# Changing a nanobody against a BON domain-containing protein

The target is a BON domain-containing protein from an unclassified Methylobacterium.

Target sequence: MAKNSSGSRGKTNPEIEPAYRALVLGKDGSLVGSVRLDSRNDEEACARAKALVDGHAIELWQGVRFIEHFPMGD

Starting nanobody, numbered sequentially along the chain: EVQLQASGGGLVQPGGSLRLSCAASGITVSRHIMSWYRQAPGKQREVVATIYPGGITRYQDSVEGRFTISRDMAKNTVYLQMNSLKPEDTAVYFCNAFDVSGDGRQYWGQGTQVTVSS

Here is the predicted structure of the unmutated complex.
């Protein structure tokens, strides 16, 4: 996968991109809550979402685009 | 206004089948995380099945292989096909919608009773 340092994260988009959102999951996979992330790109959003893992798994989304699942235990 | 109307519950014998429907208005089911929850008397509400905007599905371990969540985008409706029903599946089933791309609001439908008894 190409690194973000080569500029893909800085590309100009004339339309507003959807916000990042971290979903907080219960043990049974239920949606306990969510946190809107004011992140510039996927790498920053992933770092922010991973930092939220605390007794709950976290799923990172941008709009309706799924990005990553961060399991409980970090 | 958002409304989720769940239907299709009833009384069925063990090993039988039911199909639940959740007709949605005020939201688009393909843009929400859609889930079925259930709650048996004296127990906590638990998630049973979920379908994500991209079409990926997830199931509680106890129902995987027996239940199938699906959606019909033209009818803006989510389904739960329940096969090989067991008495432990007896519960009120609720449809839930989560606005993953918007303000993160959840919407709940009224429940539909499923009773599995011989």
């Amino acid at each position: 996968m190409a690194k973000n340092s080569s500029g893909s994260r800085g590309k100009t988009n004339p339309e507003i991109e959807p916000a990042y959102r971290a979903l907080v999951l219960g043990k049974d996979g239920s949606l306990v809550g969510s946190v809107r992330l004011d992140s510039r790109n996927d790498e920053e959003a992933c770092a922010r979402a991973k930092a939220l893992v605390d007794g709950h798994a976290i799923e990172l989304w941008q709009g309706v685009r799924f990005i990553e699942h961060f399991p409980m235990g970090d | 206004e958002v409304q989720l109307q769940a239907s299709g519950g009833g009384l069925v014998q063990p090993g039988g089948s039911l199909r639940l429907s959740c007709a949605a208005s005020g939201i688009t089911v393909s843009r929400h995380i859609m889930s079925w929850y259930r709650q048996a008397p004296g127990k906590q509400r638990e998630v049973v099945a979920t379908i994500y905007p991209g079409g990926i599905t997830r199931y509680q371990d106890s129902v995987e292989g027996r239940f199938t969540i699906s959606r019909d985008m033209a009818k803006n409706t989510v389904y739960l096909q329940m096969n090989s029903l067991k008495p432990e599946d007896t519960a009120v089933y609720f449809c839930n919608a989560f606005d993953v791309s918007g303000d993160g609001r959840q919407y709940w439908g009224q429940g539909t009773q499923v009773t599995v008894s011989s």

Every structure and binding outcome here is computed rather than measured.

1. The binder changes R31D in CDR1 and S101A in CDR3 give a variant that ranks better than the start and becomes the running best. R31 rests against target V64, which the shorter aspartate only grazes, and binder V100 also loses V64. Alanine sits against target G63 just as serine does. These contacts do not explain the gain.

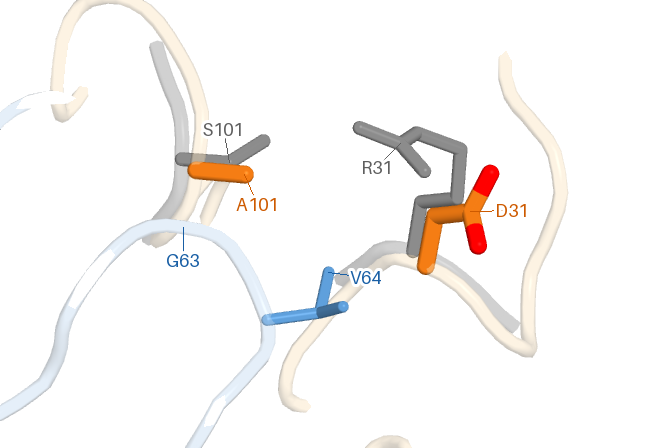
R31D and S101A near target G63 and V64, with old side chains gray, new ones orange and target residues blue. Throughout, dashed lines are the polar contacts of just the one model drawn; the text follows the consensus of the predictions, so the two can differ.

2. With I56R in CDR2 and F98L and V100I in CDR3, predicted affinity rises sharply, and all three are kept. Where I56 has no steady contact, arginine forms a salt bridge with target E59. L98 keeps the hydrophobic target residues L23 and L31 but gives up the polar R21 and S34. I100 stays on target W61 and trades L23 for R21, while binder I33 gains target L31. The charge pair and a better hydrophobic fit may both contribute.

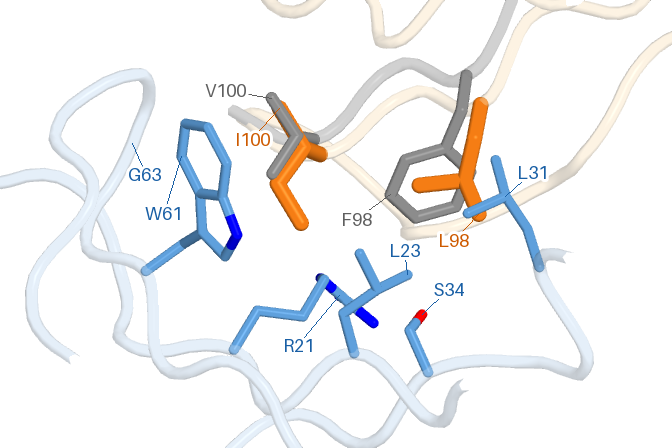
F98L and V100I among target R21, L23, L31, S34 and W61.

3. Combining R56Y with N96Y in CDR3 ranks far worse than the running best. Y96 adds packing against target L31, but neutral Y56 cannot keep the salt bridge to target E59, and binder Q106 loses its hydrogen bond to the L31 backbone. The lost polar contacts probably outweigh the added packing.

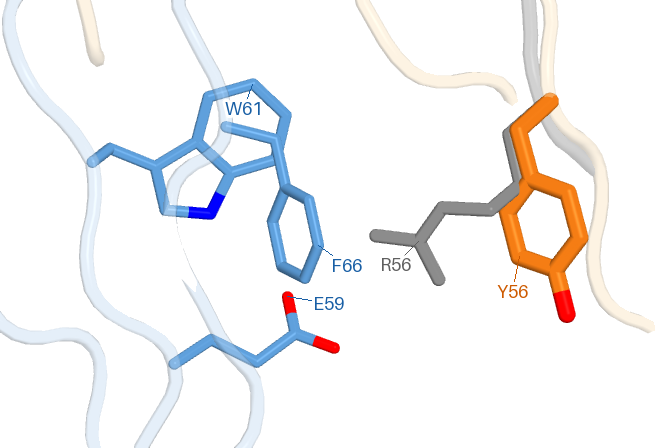
R56Y beside target E59, W61 and F66.

4. A101G alone lowers predicted affinity. Alanine lies against target G63, whereas glycine only brushes G63 and V64. Binder I100 picks up target V64, but this apparently does not make up for the missing methyl group or a more flexible loop.

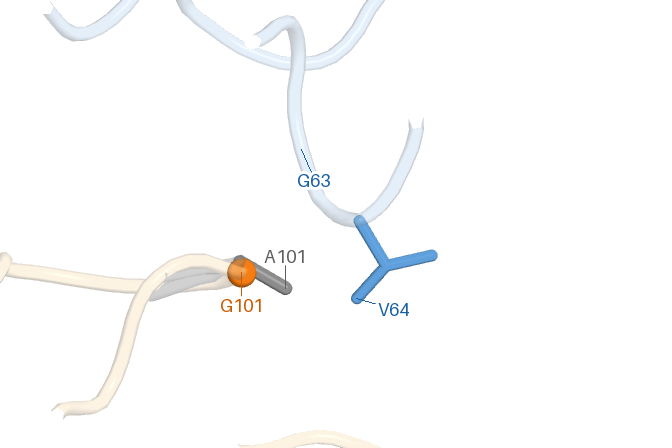
A101G near target G63 and V64, with the old binder laid onto the new pose.

5. R58Y in CDR2 is expected to make a stronger binder and is carried forward. R58 pairs with target E59 in the starting design, but has no steady partner now that R56 fills that role. Tyrosine seems to put the position back to work, hydrogen bonding to the backbone of target D28 and lying against G29, whose lack of a side chain leaves room for a ring. Binder I33 also shifts from target W61 to L23.

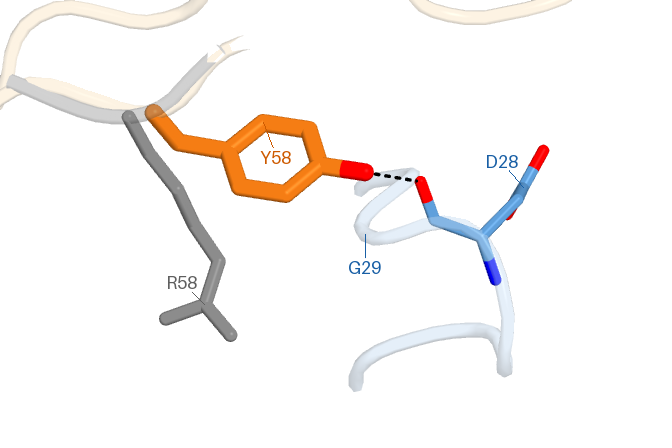
R58Y beside target D28 and G29.

6. After Q106D in CDR3, predicted affinity falls steeply. Glutamine both packs against target L31 and hydrogen bonds to its backbone. The variant has no reliable pose to inspect, but aspartate is shorter, negatively charged and lacks an amide donor, so it plausibly cannot make the same bond.

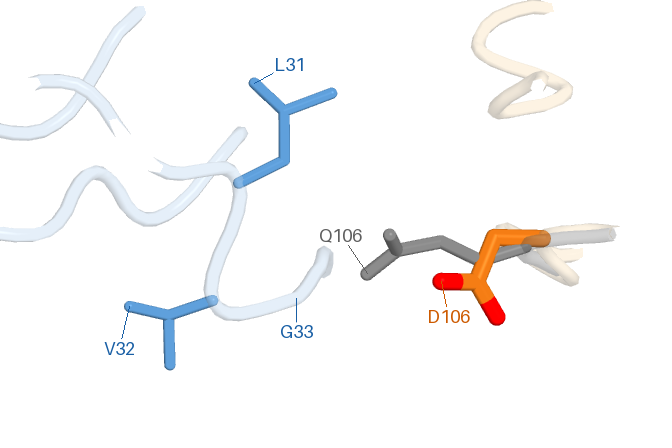
Q106D laid onto the earlier pose, near target L31, V32 and G33.

7. A101V leaves predicted affinity about level, so alanine stays. Both side chains contact target G63, and valine's extra bulk finds no new partner on this loop.

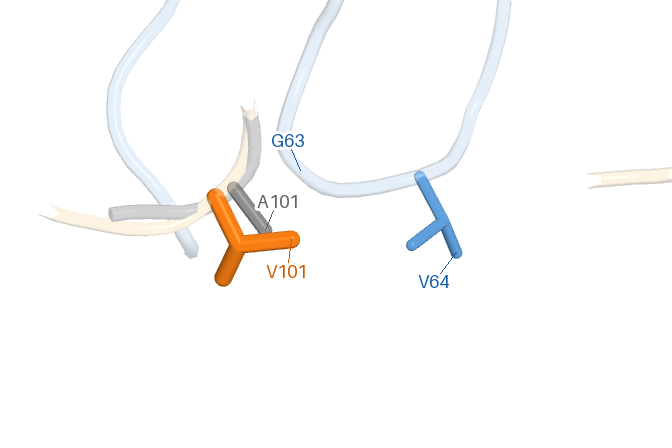
A101V next to target G63 and V64.

8. A variant carrying R56H, Y58R and the CDR3 change G104A ranks far worse. Histidine lets go of target E59, and R58 takes over the salt bridge at the cost of tyrosine's contacts with target D28 and G29. A104 loses glycine's backbone hydrogen bond to target S34, and binder Y37 loses its bond to target L31. A salt bridge to E59 is evidently not enough by itself.

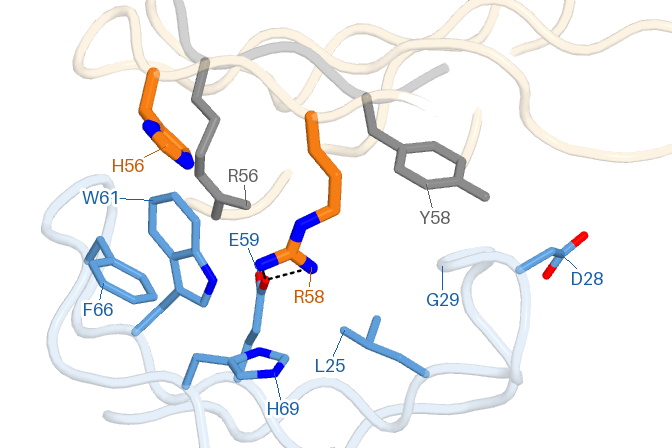
R56H and Y58R with target D28, G29, E59 and W61.

9. Pairing R56S with D103Y in CDR3 gives what is expected to be a much weaker binder. Serine has neither the reach nor the charge to pair with target E59, and tyrosine replaces an aspartate lying loosely by the positive target R21. Either change could hurt, but the variant's placement is too uncertain to tell.

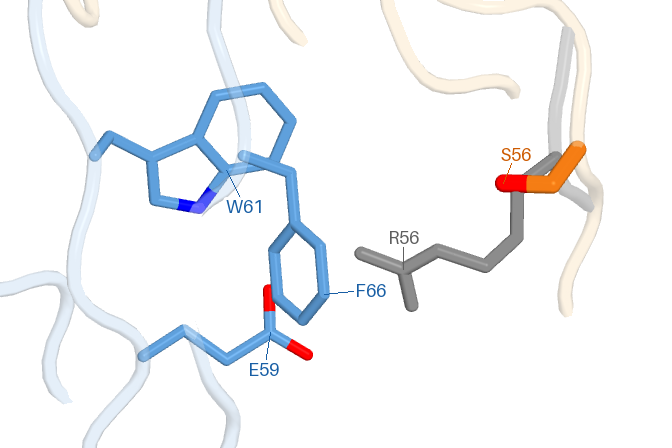
R56S laid onto the earlier pose, near target E59, W61 and F66.

10. With A101H and G104L, predicted affinity decreases greatly. In the running best, these small CDR3 residues meet target G63 and S34, the latter through a backbone hydrogen bond. Larger side chains may crowd that close approach, though no dependable pose emerges to confirm it.

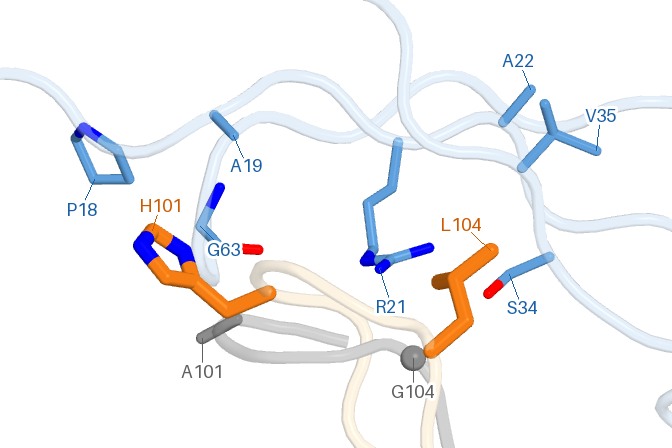
A101H and G104L laid onto the earlier pose, around target R21, S34 and G63.

11. S35P in CDR1, together with N96A and A101G, ranks far worse. S35 and N96 only skim target L31, and the new contacts cannot be read with confidence. A101G is already unfavorable alone, and proline may add to the damage by distorting the nanobody's backbone.

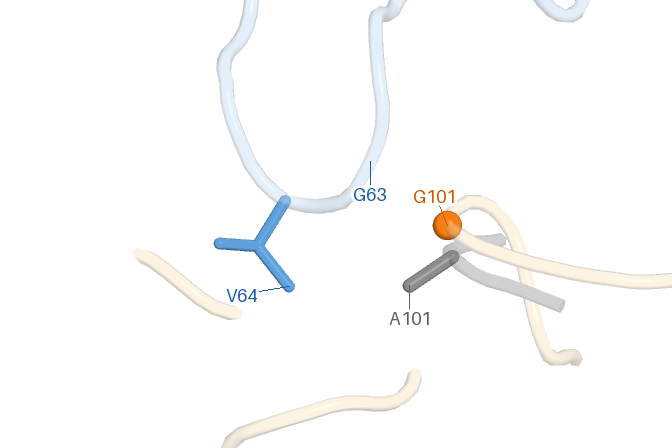
A101G laid onto the earlier pose, beside target G63 and V64.

12. L98F and its neighbor D99W bring a large fall in predicted affinity. Phenylalanine keeps target L23 and L31 and adds R21, while tryptophan loses even aspartate's faint contact with R21. Binder I33 comes away from both target leucines, and binder Y37 loses its hydrogen bond to L31. The added bulk may unsettle the surrounding fit.

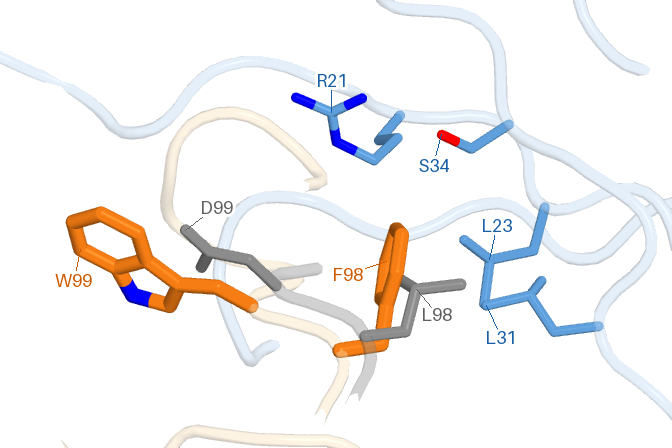
L98F and D99W with target R21, L23, L31 and S34.

13. The variant with S35T, Y52T and L98M is expected to bind much more weakly. It removes the CDR2 ring that lies against target W61, puts a more flexible chain in place of the leucine on target L23 and L31, and adds a branch near L31. Losing the aromatic contact is a plausible cause, but there is no trustworthy pose and no change is tested alone.

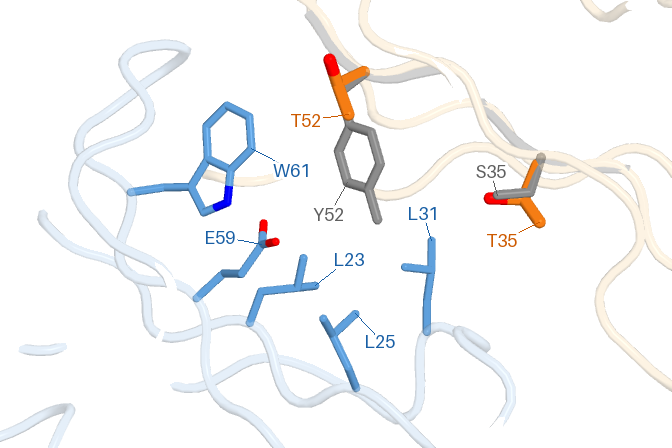
S35T and Y52T laid onto the earlier pose, near target L23, L31 and W61.

14. Restoring two starting residues with Y58R and L98F, alongside A101G, ranks far worse. R58 loses the hydrogen bond to target D28, and G101 hardly reaches target G63. F98 retains target L23 and L31 and adds S34, but binder I33 loses both leucines and binder G104 loses its bond to S34. The same I33 loss appears in variant 12, suggesting that phenylalanine competes with it for space.

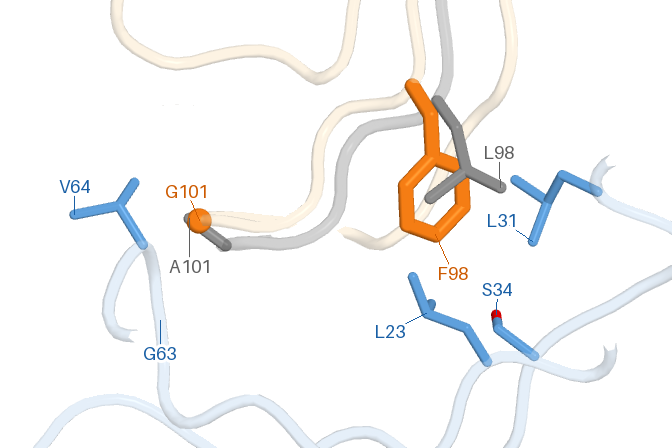
L98F and A101G with target L23, L31, S34, G63 and V64.

15. H32N in CDR1 increases predicted affinity and joins the running best. Neither histidine nor asparagine touches the target steadily, but binder Q106 gains a hydrogen bond to the backbone of target V32. The effect is presumably indirect, perhaps through the way the binder's loops settle.

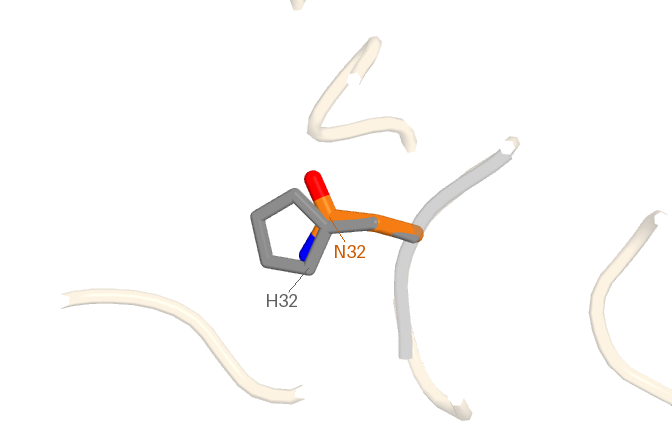
H32N, with no target residue close enough to be drawn.

16. With P53G in CDR2, predicted affinity drops sharply. Proline nestles against target W61 and V64 and restricts its own loop's motion. Glycine offers neither that nonpolar surface nor that stiffness, which may be why the variant finds no convincing pose.

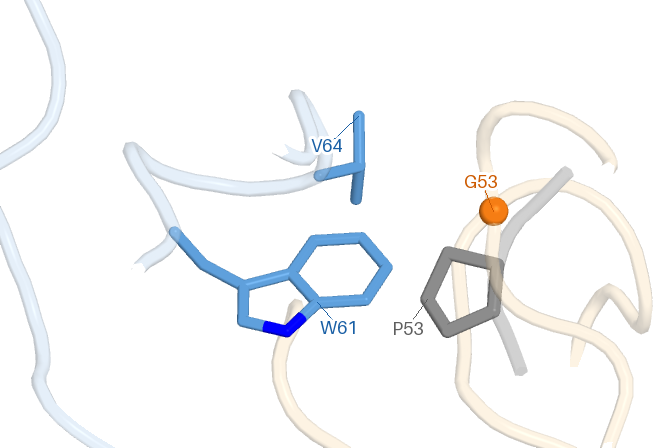
P53G laid onto the earlier pose, beside target W61 and V64.

The best design overall is variant 15, which ranks far better than the start and has a confidently predicted interface. It carries R31D, H32N, I56R, R58Y, F98L, V100I and S101A.

Final sequence: EVQLQASGGGLVQPGGSLRLSCAASGITVSDNIMSWYRQAPGKQREVVATIYPGGRTYYQDSVEGRFTISRDMAKNTVYLQMNSLKPEDTAVYFCNALDIAGDGRQYWGQGTQVTVSS

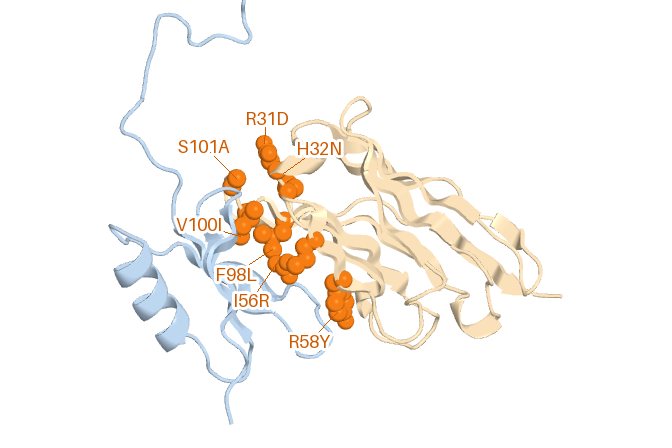
The final complex, with the target pale blue, the binder pale orange and side chains that differ from the start as orange spheres.

For this target, the predictions favor a hydrophobic center of moderate bulk. Binder I33 and L98 cover target L23 and L31, while binder Y52, P53 and I100 gather around target W61. Beside them, the favored CDR2 has arginine at 56 to pair with target E59 and tyrosine at 58 to meet target D28 and G29. Framework residues Y37 and V47 hold the same target loop, from D28 to L31.

The predictions also favor keeping CDR3's hydrogen bonds. The binder backbone from G102 to G104 bonds to target R21 and S34, and glutamine at 106 reaches the backbone of target L31 and V32. Alanine or valine suits binder position 101 against target G63, and asparagine is preferred to histidine at binder position 32, outside the contact surface.

The clearest things to avoid in the binder are glycine at 53 or 101 and aspartate at 106, each unfavorable alone. Replacing R56, enlarging G104 and moving away from L98 also accompany much lower predicted affinity, though those changes appear only in combination with others.